Q: Which surface does the binder cover on the bacterial ribosome-associated translation inhibitor RaiA?

A: It lies across several strands and a neighbouring helix rich in lysine and arginine. Every structure and binding outcome here comes from computation, with nothing measured.

Q: The target sequence is: MKTEIIFKQMDASDAAKQKVNQKCKKIERYGLTAMECHITLSNERHIQKAEVVVSAKNFRAHGIGNTSDLYASIDQAFQKVDKTIRRYHDRNVRNSRHEQARV

The starting design, an 87-residue minibinder, is: SKEEIVKELKEAFSELLEKIYELLDDDISDDDFDAIQYYGNGYYYFYMGGGKVMDEVLENVEKAKKLHSKYEEEFDKVIELIKKYLQ

Predicted starting complex, target first:
């Protein structure tokens, strides 16, 4: 899976990169085709923002976290992404089973 | 000014993005989920390309509106701003 992390208005952090990469590894386990993950981490005064965009074949998910704690913001963003992926996965599994049962 | 339109669009796009993702639950219909997917795809093009790909942004937002009629005023505001940018 391709992962891109951009730091805007803050210094790059190996700890933040590691946390994002760990979250991306968990998402990769869903096994979507051609997954890419684009993360923007930014600081605007006292707000730590994390924006996560996951792209895969016929799939998009977006998550935003806005808190005073960067790691909490990363968690919030990925929680919204995870919920979207789970719904997409459940639909695809359901449709495959219904299609097989009809034949 | 196109810069001002983009600033207004960023706010309107993000506000509706949060609202439409509230539809995401275990019982969401396939049409509502597809609306979220098209709207998210439109936001992705805006996020990645801004004014360069505003035609693709518009196409995706209009497809989302066709699939889900709730938030009609919010959809129309986003669509209006995109069309104003494209003039």
């Amino acid at each position: 899976m391709k992962t891109e992390i951009i730091f805007k208005q803050m210094d790059a952090s190996d700890a933040a990169k590691q946390k994002v990469n760990q979250k991306c590894k968990k998402i990769e386990r869903y096994g979507l085709t051609a997954m890419e993950c684009h993360i923007t981490l930014s600081n605007e005064r006292h707000i730590q923002k994390a924006e996560v965009v996951v792209s895969a074949k016929n799939f998009r998910a977006h998550g935003i976290g806005n808190t005073s704690d960067l790691y909490a913001s990363i968690d919030q963003a990925f929680q919204k992404v995870d919920k979207t992926i789970r719904r997409y996965h459940d639909r695809n599994v359901r449709n495959s089973r219904h299609e097989q049962a009809r034949v | 000014s196109k810069e001002e339109i983009v600033k207004e669009l960023k706010e309107a796009f993000s506000e509706l993005l949060e609202k439409i993702y509230e539809l995401l639950d275990d019982d969401i219909s396939d049409d509502d989920f597809d609306a979220i997917q098209y709207y998210g795809n439109g936001y992705y093009y805006f996020y990645m390309g801004g004014g360069k790909v505003m035609d693709e942004v518009l196409e995706n937002v209009e497809k989302a509106k066709k699939l889900h009629s709730k938030y009609e005023e919010e959809f129309d505001k986003v669509i209006e701003l995109i069309k104003k940018y494209l003039q």

What do Tyr44→Ser and Tyr45→Gln do together in the binder's second helix?

A: They are predicted to impair binding. Tyr44 rests on target Val53 and Arg60, while Tyr45 has no stable contact. The mutant cannot be placed reliably; losing the Tyr44 ring is the likelier cause, though neither edit is isolated.

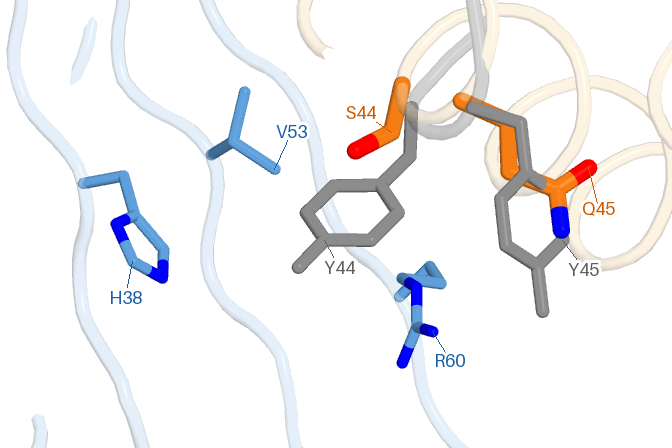
Tyr44→Ser and Tyr45→Gln, laid onto the earlier pose, near target His38, Val53 and Arg60, with old side chains gray, new ones orange and target residues blue. The close-ups each come from a single predicted structure, whose polar contacts are dashed; the text follows the consensus of the predictions, so the two can differ.

Q: And Tyr43→Asn, in the same helix?

A: Predicted binding is weaker. Tyr43 lies against target His62, and with asparagine the pose becomes uncertain. A short amide probably cannot replace the ring's broad surface.

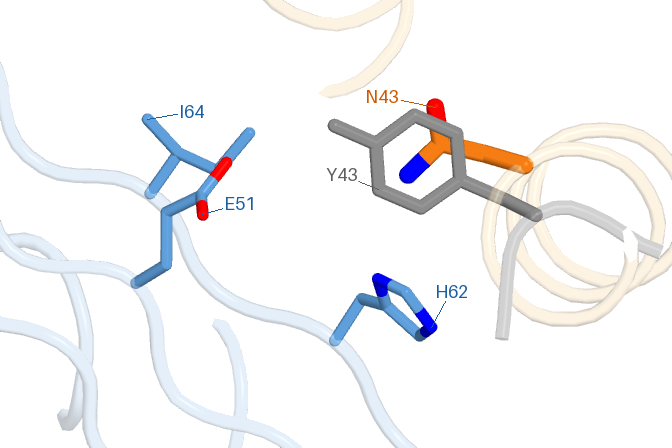
Tyr43→Asn with target Glu51, His62 and Ile64.

Q: What about Leu17→Ser, in the first helix, with Tyr43→Gln?

A: Predicted binding is much weaker. Both original side chains touch target His62, and no dependable pose emerges. Changing both may leave that histidine poorly covered.

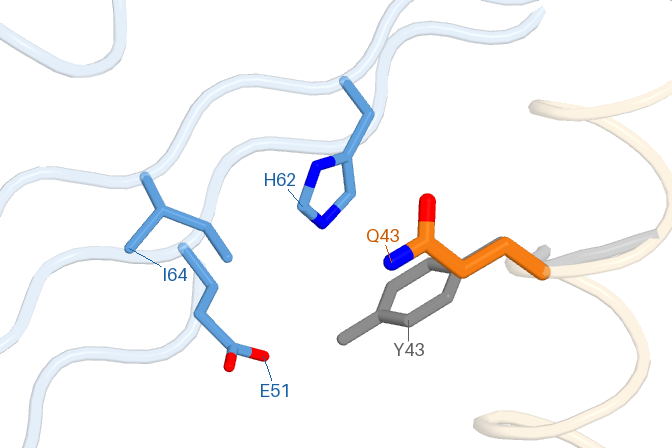
Tyr43→Gln, laid onto the earlier pose, with target Glu51, His62 and Ile64.

Q: How do Asp30→Tyr and Gly40→Ile fare in the second helix?

A: The pair is predicted to impair binding. Asp30 forms salt bridges with target Arg87 and Arg94, while Gly40 only grazes target Arg60. The mutant's placement is uncertain, and either the lost charge or the added branching could be responsible.

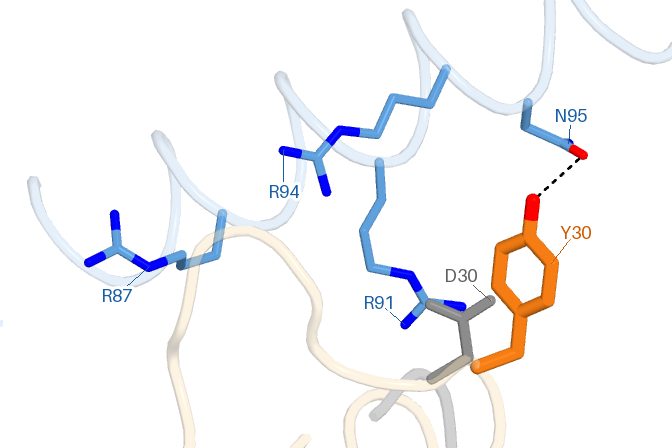
Asp30→Tyr with target Arg87, Arg91, Arg94 and Asn95.

Q: What follows from Tyr21→His, in the first helix, with Gly40→Leu?

A: Predicted binding is much stronger, and this mutant becomes the running best. Tyr21 hydrogen-bonds to the backbone of target His62 and touches Thr84; His21 bonds to His62 and packs against it and target Lys80. Leu40 reaches target Arg60 and Ala61, plausibly filling space that glycine leaves empty. Some packing on target Lys83 and Arg87 is lost, and neither edit can take sole credit.

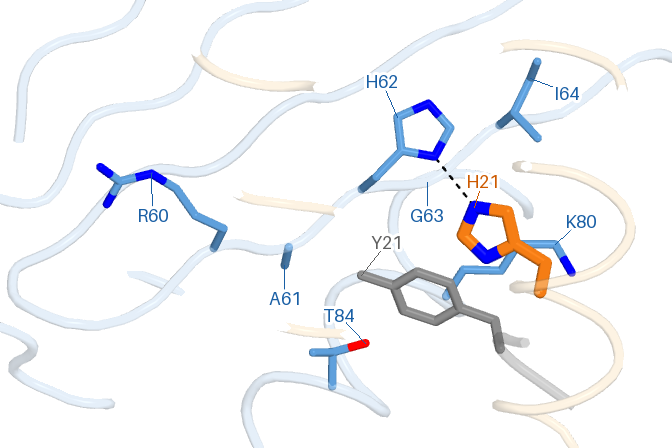
Tyr21→His with target Arg60, Ala61, His62, Gly63, Ile64, Lys80 and Thr84.

Q: With those carried forward, what does Tyr44→Asp do?

A: It is predicted to impair binding severely. Tyr44 covers target Val53, Ser55 and Arg60, and the mutant has no reliable pose. As with serine, the likely problem is lost aromatic packing, which a negative charge near arginine does not make up for.

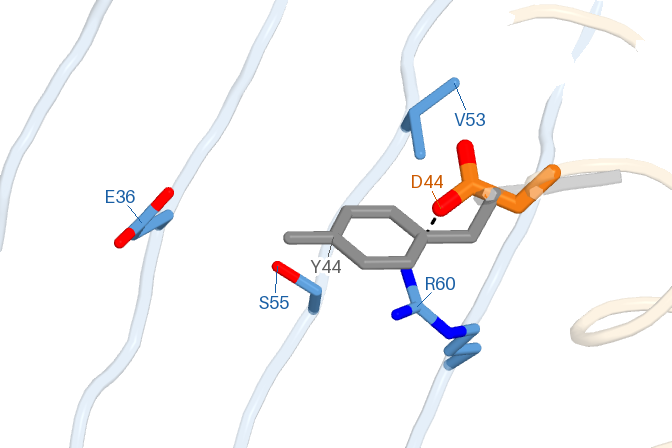
Tyr44→Asp with target Glu36, Val53, Ser55 and Arg60.

Q: And Leu17→Tyr with Gln37→Trp, in the second helix?

A: Predicted binding is far weaker. Leu17 touches target His62, while Gln37 leans on target Phe59 and hydrogen-bonds to the backbone of Arg60. The complex can no longer be modelled with confidence, perhaps because the large rings crowd these sites.

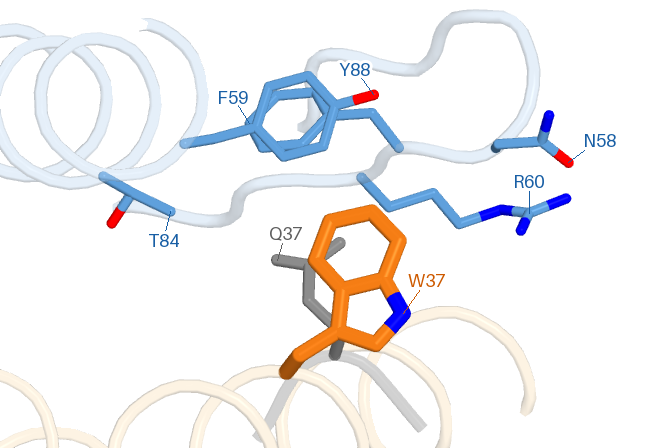
Gln37→Trp with target Asn58, Phe59, Arg60, Thr84 and Tyr88.

Q: What does Ser14→Tyr do in the first helix?

A: It is predicted to improve binding and joins the running best. Serine makes no lasting contact, whereas tyrosine hydrogen-bonds to target Lys49 and Glu51 and packs against Glu51 and Ile64. Its length apparently brings both a ring and a hydroxyl within reach of the strands.

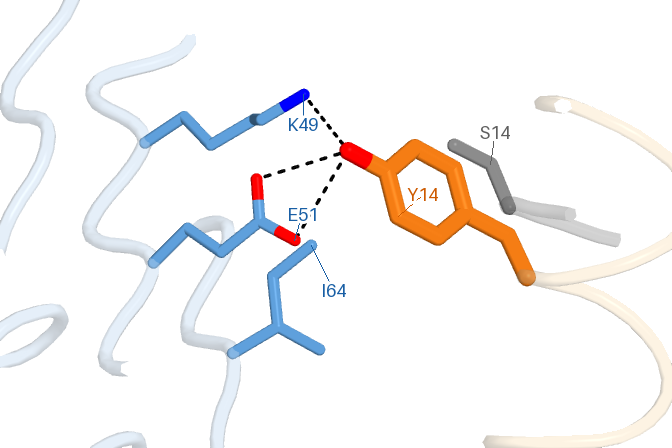
Ser14→Tyr with target Lys49, Glu51 and Ile64.

Q: And Leu17→Thr, a turn along?

A: Predicted binding is stronger, so the running best takes this edit too. Leucine only packs on target His62; threonine also hydrogen-bonds to it and touches target Ile64. Binder His21 gives up a bond to His62, while binder Tyr14 gains packing there. A hydroxyl paired with a methyl group seems to suit this partly polar patch.

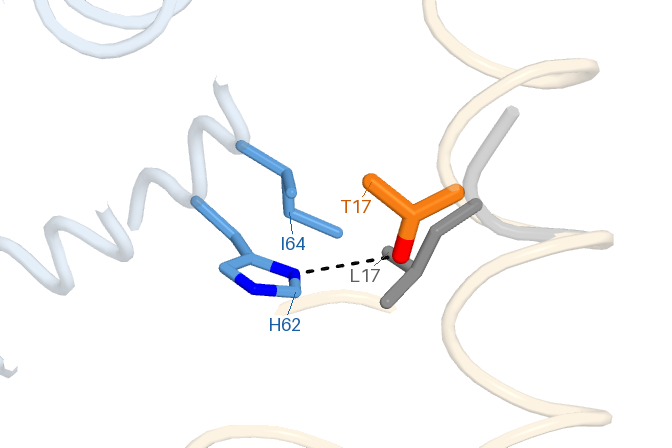
Leu17→Thr with target His62 and Ile64.

Q: What about Ser29→Tyr, in the loop between the first and second helices, with Asn41→Asp, in the second?

A: They are predicted to impair binding greatly. Position 29 loses its backbone hydrogen bond to target Arg87, and binder Asp30 loses its salt bridge there, although other backbone bonds form. Asp41 turns asparagine's hydrogen bond with target Arg60 into a salt bridge. Rearrangement around the loop may outweigh that gain, but the edits are not separated.

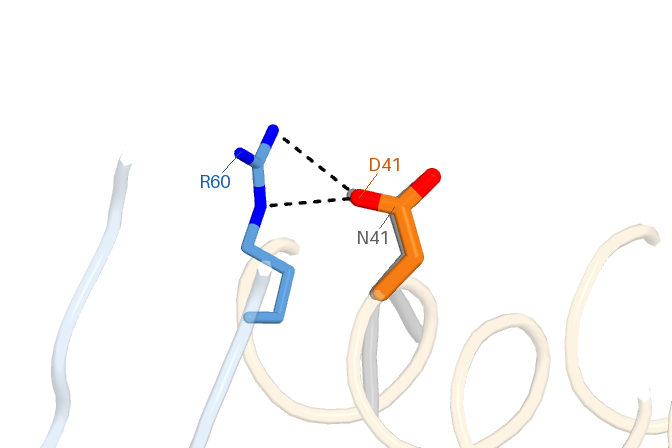
Asn41→Asp with target Arg60.

Q: How does Leu40→Ile compare?

A: Predicted binding is much weaker. Leucine rests on target Arg60, and isoleucine adds Ala61 and His62. However, binder Tyr14 loses packing on target Glu51 and His62, and binder Thr17 loses its hydrogen bond. Branching close to the backbone may shift the fit, which is consistent with the earlier Ile40 mutant.

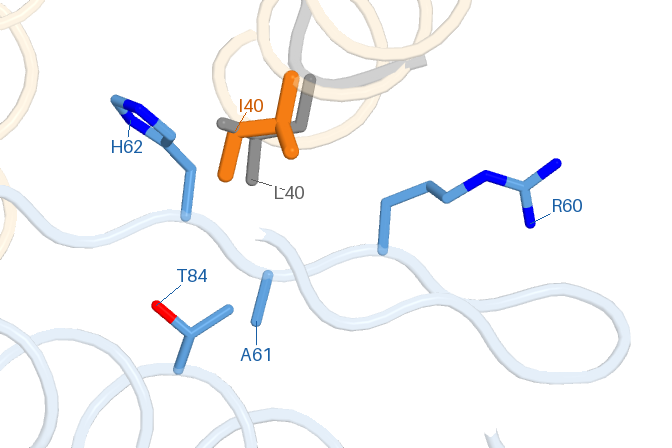
Leu40→Ile with target Arg60, Ala61, His62 and Thr84.

Q: And Leu24→Asp, late in the first helix?

A: Predicted binding is essentially unchanged, and the running best keeps leucine. Leu24 touches target Thr84, while aspartate has no consistent partner. Binder Glu18 gains a salt bridge with target Lys80 as binder Tyr14 leaves target Glu51, so gains and losses may cancel.

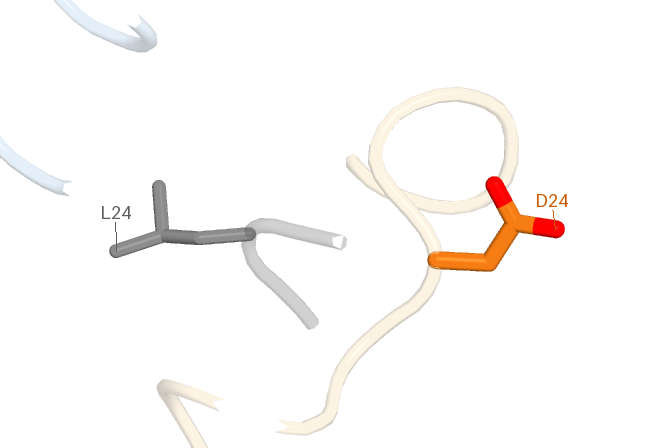
Leu24→Asp, with the old binder laid onto the new pose and no target residue near enough to draw.

Q: What happens with Tyr47→Lys, in the second helix?

A: It is predicted to impair binding sharply. Tyrosine spreads over target His38, Glu51 and Val53 and hydrogen-bonds to Thr40. Lysine offers only a salt bridge to Glu51, and binder Tyr14 loses its hold on that glutamate. Charge seems a poor substitute for the ring's coverage.

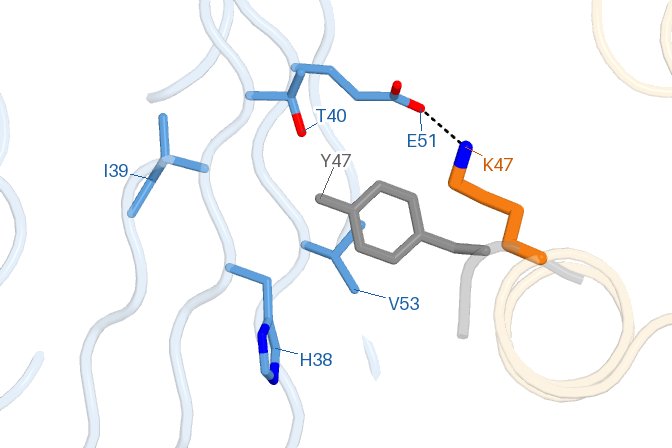
Tyr47→Lys with target His38, Ile39, Thr40, Glu51 and Val53.

Q: And Asp30→Asn with Asn41→Tyr?

A: Predicted binding is far weaker. Neutral Asn30 still touches target Arg91 but loses the salt bridges to Arg87 and Arg94. Tyr41 trades the hydrogen bond to target Arg60 for backbone bonds and packing at Asn58 and Phe59. The missing charge is a plausible cause, though either edit could contribute.

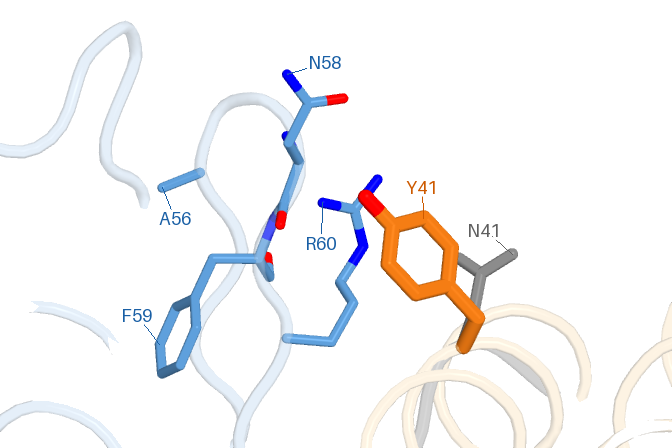
Asn41→Tyr with target Ala56, Asn58, Phe59 and Arg60.

Q: What about Asp34→Tyr, also in the second helix, with Asn41→Phe?

A: Together they are predicted to impair binding heavily. Position 34 loses its salt bridge to target Arg91 and finds no other partner, although binder Asp30 picks up that arginine. Phe41 packs against target Asn58, Phe59 and Arg60 but cannot hydrogen-bond as asparagine does. The added packing apparently fails to repay the polar losses.

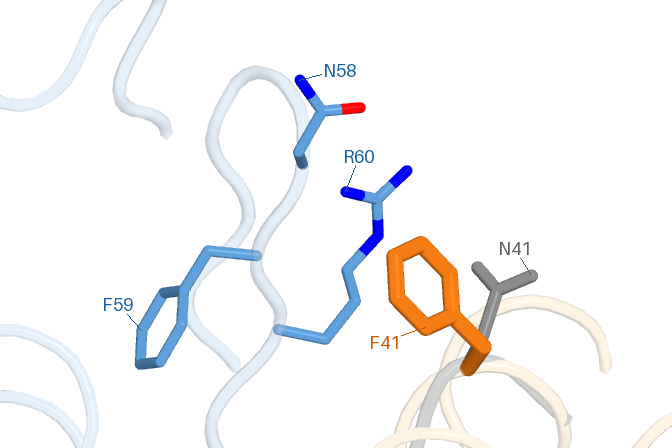
Asn41→Phe with target Asn58, Phe59 and Arg60.

Q: How do Tyr14→Glu and His21→Asp fare?

A: Predicted binding is much weaker. Glu14 loses tyrosine's contacts with target Glu51, His62 and Ile64, possibly repelled by Glu51. Asp21, like histidine, bonds to target His62 and touches Lys80, though binder Thr17 loses its hydrogen bond. This points toward position 14 without isolating it.

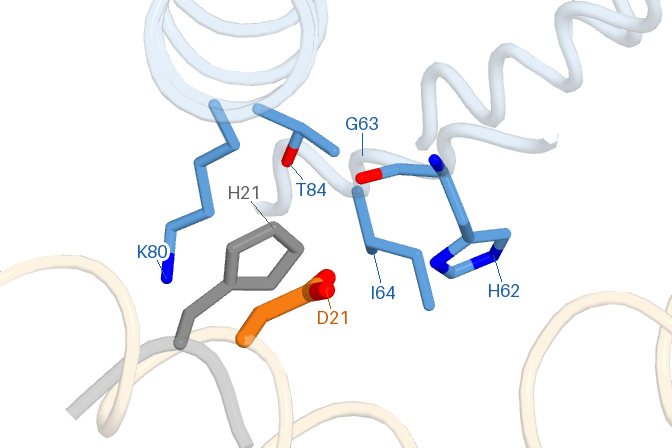
His21→Asp with target His62, Gly63, Ile64, Lys80 and Thr84.

Q: And Met48→Gly, in the second helix?

A: It is predicted to impair binding greatly. Methionine lies against target His38, a contact glycine cannot keep, and binder Tyr14 slips off target Glu51. Glycine may also loosen the helix that presents the neighbouring tyrosines.

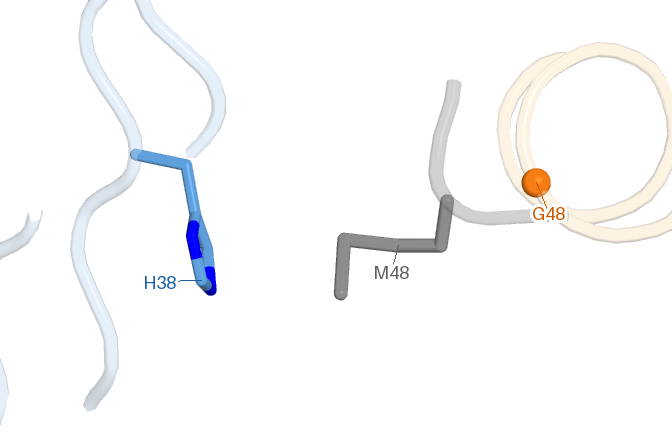
Met48→Gly with target His38.

Q: Which design comes out best overall?

A: The one carrying Ser14→Tyr, Leu17→Thr, Tyr21→His and Gly40→Leu. Its predicted binding is much stronger than the starting design's, and its interface is modelled with confidence.

Its sequence is: SKEEIVKELKEAFYELTEKIHELLDDDISDDDFDAIQYYLNGYYYFYMGGGKVMDEVLENVEKAKKLHSKYEEEFDKVIELIKKYLQ

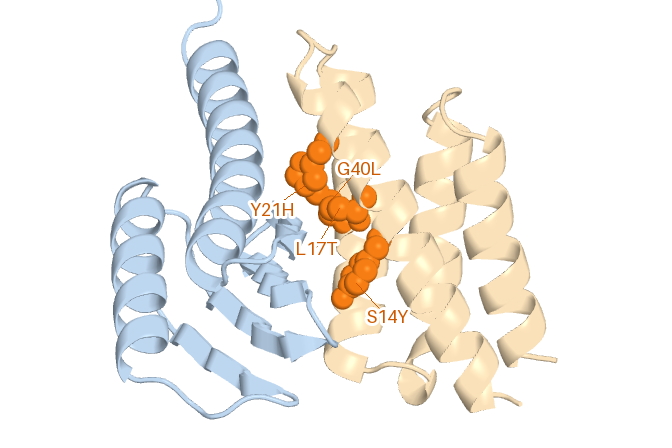
The whole final complex, with the target pale blue, the binder pale orange and side chains that differ from the start as orange spheres.

Q: What does this target want from a binder?

A: On the strands, the predictions favor broad packing edged with hydrogen bonds: binder tyrosines at 14, 43, 44 and 47 over target Glu51, Val53, His62 and their neighbours, with Met48 against target His38. Near target His62 and Arg60 they favor binder Thr17 and the pairing of His21 with Leu40. Binder Gln37 and Asn41 supply hydrogen bonds to Arg60, though they change only alongside other edits.

On the target's helix, the predictions favor keeping binder Asp30 and Asp34 opposite target Arg87, Arg91 and Arg94, again on evidence from paired edits. Binder Phe33 packs on that helix but is never varied, while position 24 tolerates aspartate.

They argue against small or charged replacements for the interface tyrosines, isoleucine at 40 and glycine at 48. A new salt bridge or extra packing is not expected to help when it costs the contacts around it.